User: The target is an RNI-like protein from an unclassified Coemansia, possibly just one domain of it: MLIGSCLNLKLLDMNLCGNMRSSEFVALFLPNIELCSSLEYLDICETGFSVQAMAQVLQLMPNLQHLDVSDTDADDDLLNVVSQSNTKLLYLAVGGCINISNAGIKRVVESCLQLQVVDIAECPFIDDYAFLEANNIKLEIDSERDTIH
The starting design is a 92-residue minibinder: EPPRIEYYPNATLATLPDGTQILARASADTPKVAGHARSGRVVRDGDRYYAVDADGRRTLVARSPDARKRLVRVRRFRVPDGVLFVFPFRRR

Modelled complex:
Amino acid sequence: MLIGSCLNLKLLDMNLCGNMRSSEFVALFLPNIELCSSLEYLDICETGFSVQAMAQVLQLMPNLQHLDVSDTDADDDLLNVVSQSNTKLLYLAVGGCINISNAGIKRVVESCLQLQVVDIAECPFIDDYAFLEANNIKLEIDSERDTIH
Amino acid sequence: EPPRIEYYPNATLATLPDGTQILARASADTPKVAGHARSGRVVRDGDRYYAVDADGRRTLVARSPDARKRLVRVRRFRVPDGVLFVFPFRRR
Repeated sequence: MLIGSCLNLKLLDMNLCGNMRSSEFVALFLPNIELCSSLEYLDICETGFSVQAMAQVLQLMPNLQHLDVSDTDADDDLLNVVSQSNTKLLYLAVGGCINISNAGIKRVVESCLQLQVVDIAECPFIDDYAFLEANNIKLEIDSERDTIH
Repeated sequence: EPPRIEYYPNATLATLPDGTQILARASADTPKVAGHARSGRVVRDGDRYYAVDADGRRTLVARSPDARKRLVRVRRFRVPDGVLFVFPFRRR
């Protein structure tokens, strides 16, 4: 209801929504073509959505500039979708995604030509930092930026 | 001019002066508290969170909704006249 009634929604934070099923997530966006096309920021960190559901939704968001899929099951197949659909990304966070490799992240970097920052904290199979640095991408290897004590 | 912040049972909505909307989906189990300050690093004092600028001035930006909930990861959005902070809290 609230999401569908927001006429100028560009930034959506859904992190920690662990009680939403993947089918509900997809259904939220499927009838809302204008929302999907206008959205510039999506954070679905730690949500538990399936890769298939995330892929279905991300394919609808050609203008996305900021994506956070940290601490999800995101894998190289999802990043292939991102490389094809979300080519305007400036920021990508995949921290804690243990199923992403150098091949997946390289595909995104080669297709998302505006990408400036990639957060790869706790991604054990990403270790080709030289490629990322050679493309003028700022690496975030430690995503704990909070100074909460 | 600060963002207008509205709380709903399943979301926290911030509306910027130009009409741009930032929506943080929340729930009773995972409330999200929003606050605005010109700048600053976030510090905690009991159940309160402040943004502290370079001059040491403190602006209250959030209060923990429940003693049994813990702050997870603060989200920061650059907005006119500063930063909108979003504080997600999670039950242990």
How does it sit?

Expert: Every structure and outcome here is computed, with nothing measured in an experiment. The binder's third strand pairs with the target's backbone from Asn8 to Asp13, placing binder Leu23 against the target's Leu2, Ile3, Leu9 and Leu12. Binder Lys32, Arg73, Arg75 and Arg90 form salt bridges with the target's Asp13, Asp71, Asp43 and Glu46, respectively. The fifth strand meets the target's tail at Ile148 and His149.

User: What does changing the binder's Val42 to Ile do?

Expert: It is predicted to bind far worse. Val42, in the fifth strand, rests against the target's Ile148, and the variant has no reliable placement. The extra carbon may crowd that spot.

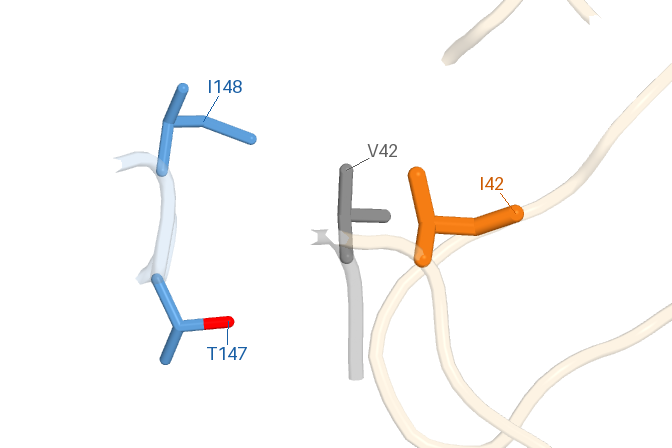
Val42 to Ile, overlaid on the earlier pose near Thr147 and Ile148, with the old side chain gray, the new one orange and target residues blue. The close-ups each come from a single predicted structure, whose polar contacts are dashed; only those that persist from model to model count as bonds in the text.

User: And Lys32 to Val?

Expert: Computed binding drops sharply. From the fourth strand, Lys32 reaches the target's Asp13 and hydrogen-bonds to the backbone of Asn15. Valine's short, nonpolar side chain can do neither, which may be why the pose becomes uncertain.

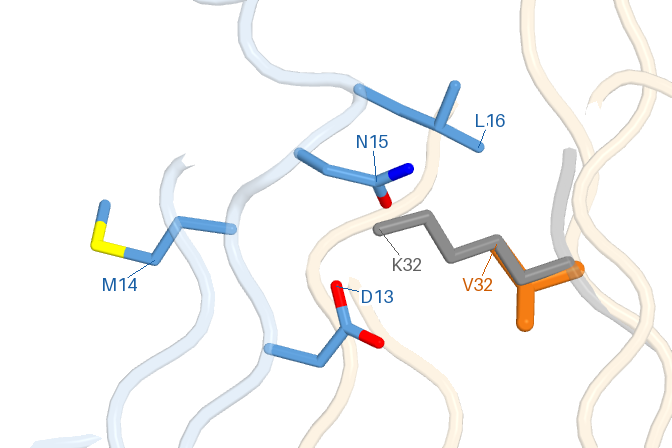
Lys32 to Val, with target Asp13, Asn15 and Leu16.

User: What about Gln21 to Met, Ala24 to Asn and Arg44 to Lys together?

Expert: They are predicted to impair binding severely. Gln21, in the pairing strand, hydrogen-bonds to the target's backbone at Leu7 and Asn8. Ala24 lies against target Asp13, while Arg44 only grazes the tail. No dependable pose remains. Losing glutamine's amide could matter, but the substitutions can't be separated.

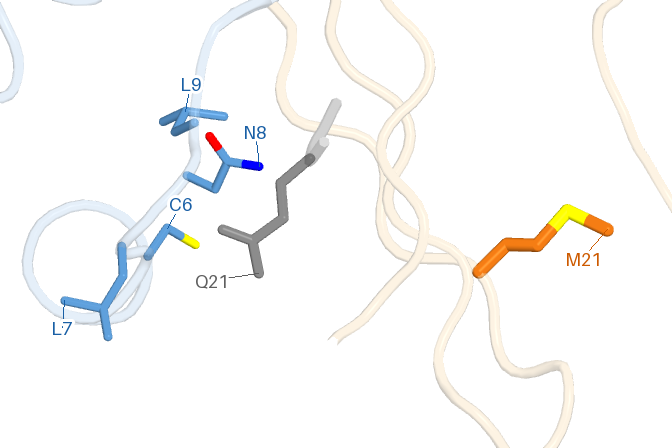
Gln21 to Met, overlaid on the earlier pose beside target Cys6 to Leu9.

User: Val86 to Ala?

Expert: Predicted binding is much worse, and the placement is unclear. Val86, in the ninth strand, hardly reaches the target's Asp13, so its contacts don't explain this.

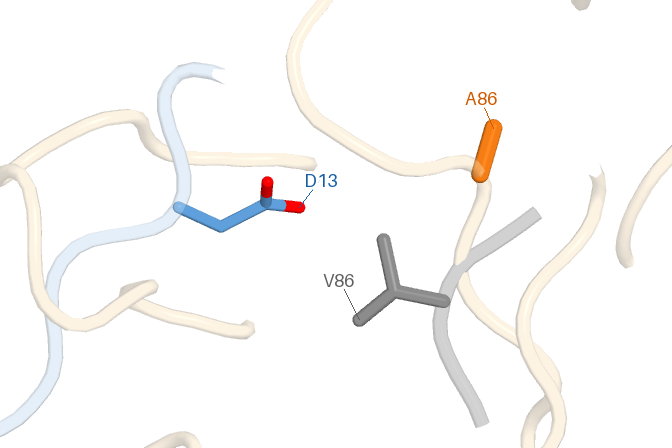
Val86 to Ala, overlaid on the earlier pose near target Asp13.

User: How does Arg75 to Leu fare?

Expert: Computed binding falls a long way. Arg75, in the eighth strand, pairs with the target's Asp43. Leucine offers that carboxylate neither charge nor hydrogen bonds, a plausible reason the variant finds no settled pose.

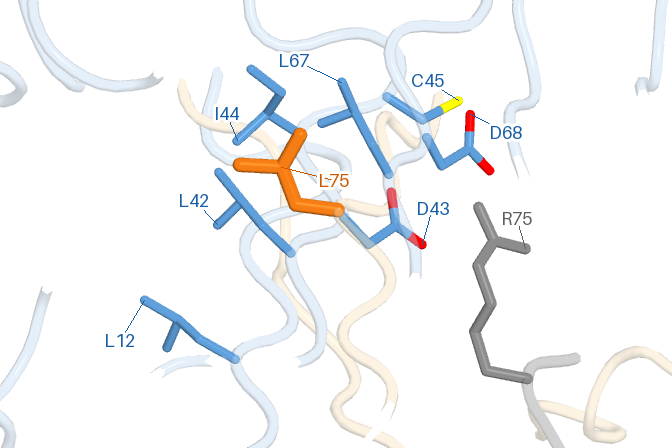
Arg75 to Leu, overlaid on the earlier pose near target Asp43 and Asp68.

User: Gln21 to Ser, Ala24 to Leu and Arg44 to Met?

Expert: This variant is predicted to bind far worse, with no trustworthy pose. Serine may be too short for Gln21's hydrogen bonds, but the residues facing target Asp13 and the tail change too, so the cause stays open.

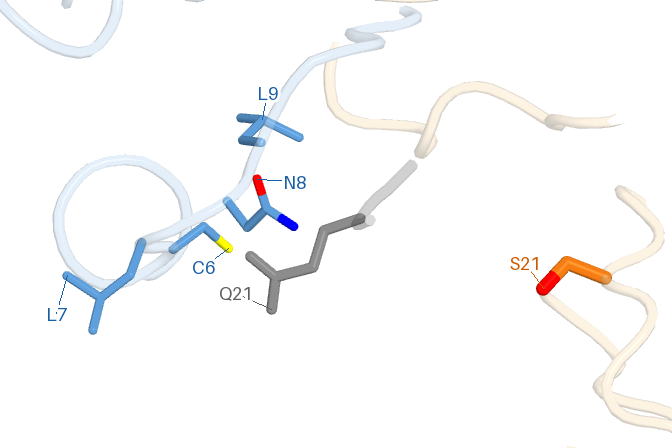
Gln21 to Ser, overlaid on the earlier pose beside target Cys6 to Leu9.

User: Gln21 to Leu, Arg25 to Leu and Lys32 to Ile?

Expert: Computed binding goes down. The polar groups of Gln21 and Lys32 disappear, as does Arg25's long side chain, which lies along the target's Met14, Cys17 and Met20. Any of these could contribute, and the pose is too uncertain to show replacement contacts.

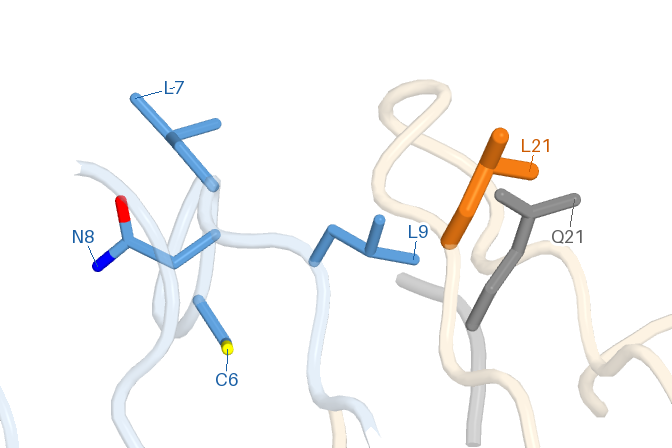
Gln21 to Leu, with target Cys6 to Leu9.

User: What happens with Gly19 to Ala?

Expert: Predicted binding is essentially unchanged. In the pairing strand, Gly19's backbone hydrogen-bonds to the target's Asn8, which alanine only brushes. Binder Arg73 also loses target Asp71, and binder Pro88 its packing on Leu16, so these contacts seem dispensable. The starting design remains the current lead.

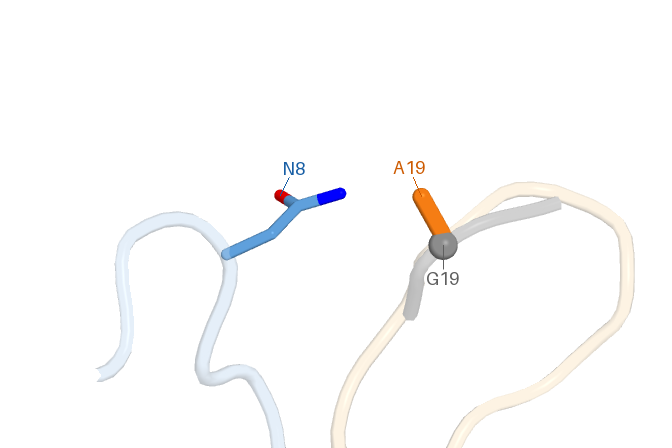
Gly19 to Ala, with target Asn8.

User: And Lys69 to Leu?

Expert: It is predicted to bind better and becomes the current lead. Neither residue at this eighth-strand position keeps contact with the target, and the same Arg73 and Pro88 contacts lapse as with Ala19. The interface doesn't explain the gain, which might come from within the binder.

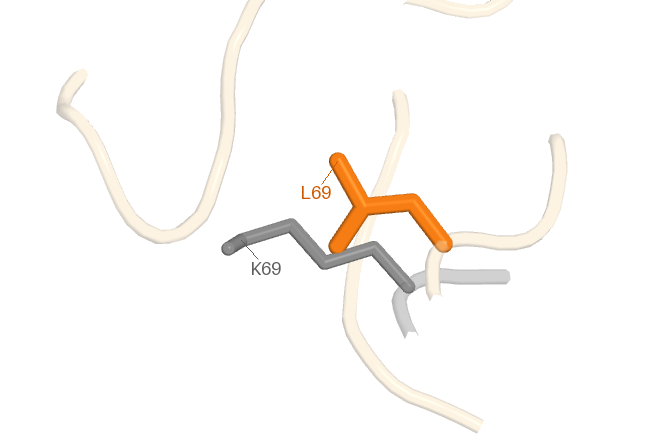
Lys69 to Leu, with no target residue close enough to draw.

User: From there, Leu23 to His, Val43 to Met and Leu71 to Tyr?

Expert: Computed binding goes down steeply, and no clear pose emerges. In the current lead, Leu23 sits against the target's Ile3 and Leu12, Val43 skims the tail, and Leu71 rests on Ile148. Polar histidine probably suits that hydrophobic patch poorly, though the larger residues by the tail could also be responsible.

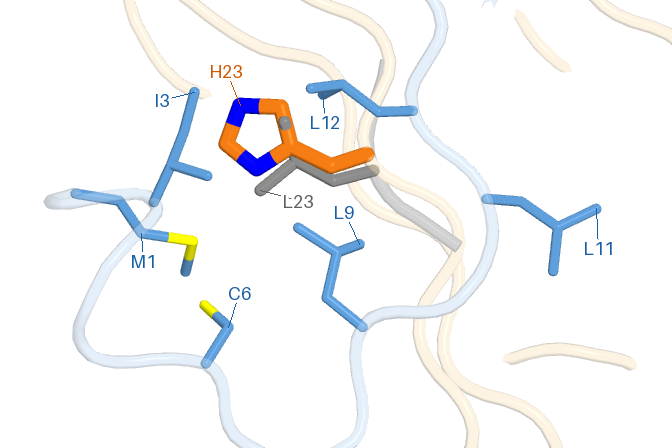
Leu23 to His, with target Ile3, Leu9 and Leu12.

User: Pro88 to Ser?

Expert: This is predicted to improve binding greatly, so the current lead now carries Leu69 and Ser88. In the ninth strand, proline makes only glancing contact with the target's Asn15 and Leu16, whereas serine hydrogen-bonds to Asn15. Binder Arg75 gains salt bridges to Asp68 and Asp146, and binder Arg73 trades Asp68 for Glu46 and leaves the like-charged Arg145. The new bond and rearranged charges probably outweigh Lys32's lost bridge to target Asp13.

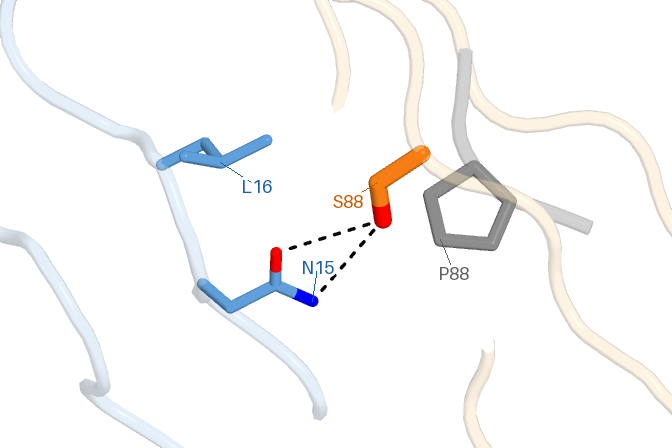
Pro88 to Ser, with target Asn15 and Leu16.

User: What about Ala24 to Leu, Val74 to Ile and Val86 to Ser?

Expert: Computed binding goes up, and all three join the current lead. Leu24 lies against the target's Asp13 as alanine does, and Ser86 remains marginal there. In the eighth strand, Val74's contact with target Ile148 gives way to Ile74 packing on Asp146 and bonding to it through the backbone. Binder Tyr49 picks up Ile148 and Leu23 gains Leu9, while Arg25 loses Met20. A better-held tail may help, but no substitution can be credited alone.

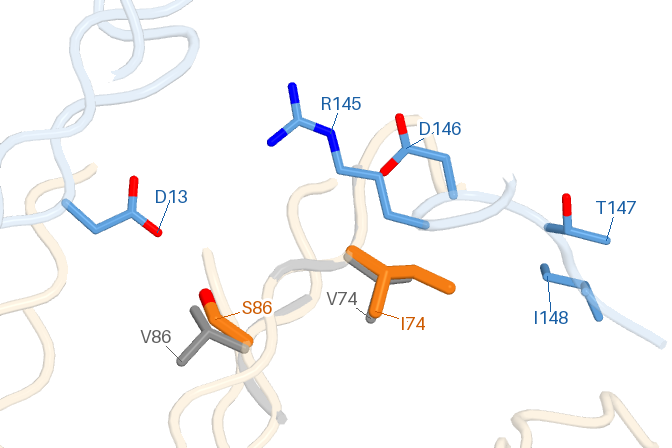
Val74 to Ile and Val86 to Ser, with target Asp13 and Arg145 to Ile148.

User: Thr30 to Ser, Lys32 to Ile and Asp45 to Glu?

Expert: The variant is predicted to bind much worse, without a convincing pose. Thr30, in a loop, rests on the target's Leu16, and Asp45 makes no lasting contact. Lys32 still bonds to the backbone of target Asn15 in the current lead. Losing that bond fits the other Lys32 variants, though it isn't isolated here.

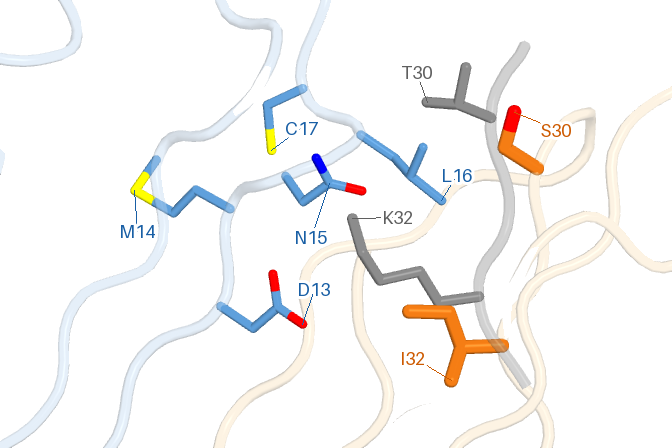
Lys32 to Ile and Thr30 to Ser, with target Asp13 to Cys17.

User: Thr30 to Trp, Arg75 to Asn and Arg76 to Glu?

Expert: Together they are predicted to impair binding heavily. Position 30 shifts from the target's Leu16 to Cys17. Asn75 hydrogen-bonds to Asp13 but gives up the bridges to Asp43, Asp68 and Asp146, and Glu76 loses arginine's bond to the backbone of Arg145. Binder Arg73 takes over Asp43 and Asp68, and Lys32 regains Asp13, apparently without compensating. Removing positive charge beside an acidic surface is a likely contributor.

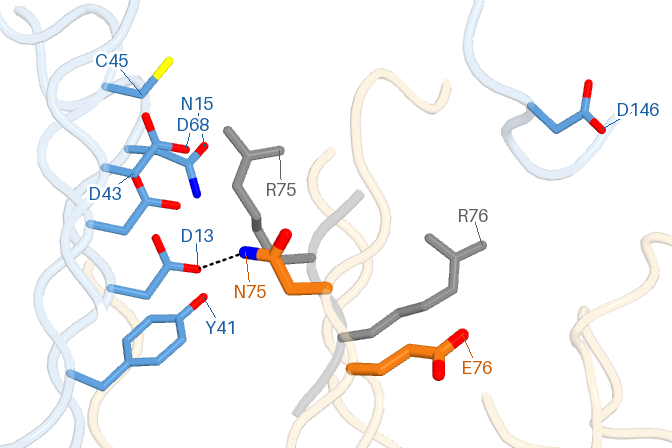
Arg75 to Asn and Arg76 to Glu, with target Asp13, Asp43, Asp68 and Asp146.

User: And Arg44 to Trp?

Expert: Computed binding goes down. Tryptophan presses against the target's Ile148, which arginine scarcely reaches, and binder Lys32 regains Asp13. However, binder Arg41, Val42 and Val43 all lose their hold on His149, including Val42's backbone pairing. The bulky ring may displace the tail.

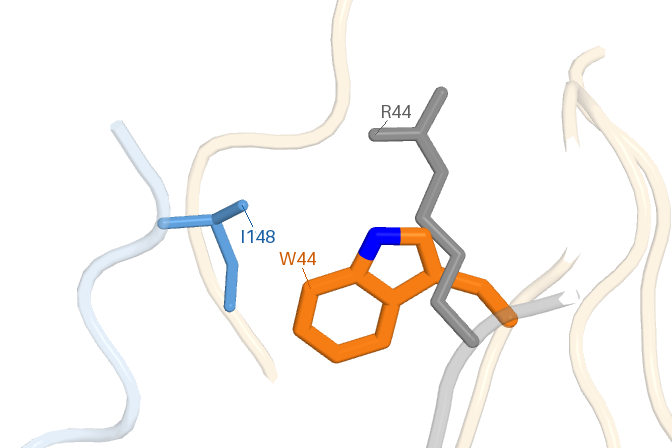
Arg44 to Trp, with target Ile148.

User: Which design comes out best overall?

Expert: The one carrying Leu24, Leu69, Ile74, Ser86 and Ser88. It is predicted to bind far better than the start, with a confidently modelled interface.

Its sequence is: EPPRIEYYPNATLATLPDGTQILLRASADTPKVAGHARSGRVVRDGDRYYAVDADGRRTLVARSPDARLRLVRIRRFRVPDGVLFSFSFRRR

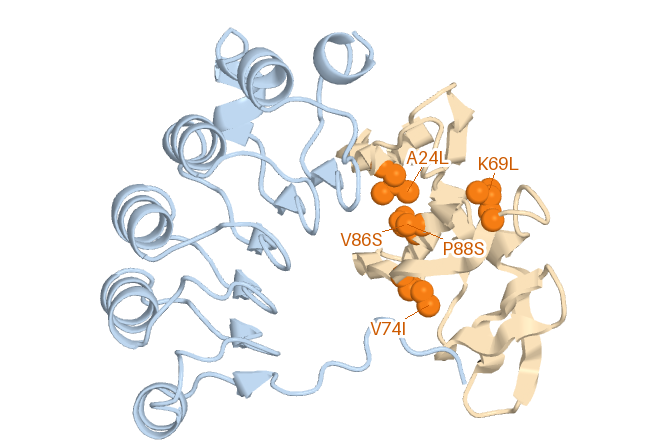
The final complex, with the target pale blue, the binder pale orange and side chains that differ from the start as orange spheres.

User: So what does this target want from a binder?

Expert: The predictions favor a strand paired along the target's Asn8 to Asp13, with an amide at binder position 21 and a hydrophobic residue at 23, though both were changed only in combinations. Around target Asn15, they favor hydrogen-bonding side chains, namely Ser88 and the long Lys32. The target's acidic surface suits arginines, especially binder Arg75 facing Asp43, Asp68 and Asp146, with Arg73 and Arg90 at Glu46. The tail is held by binder residues 41 to 43, Tyr49, Leu71 and Ile74. Leu69 is also favored, despite lying away from the interface.

The predictions argue against nonpolar replacements for Lys32 or Arg75, alanine at 86, and added bulk at 42 or 44, where a new contact can cost existing ones.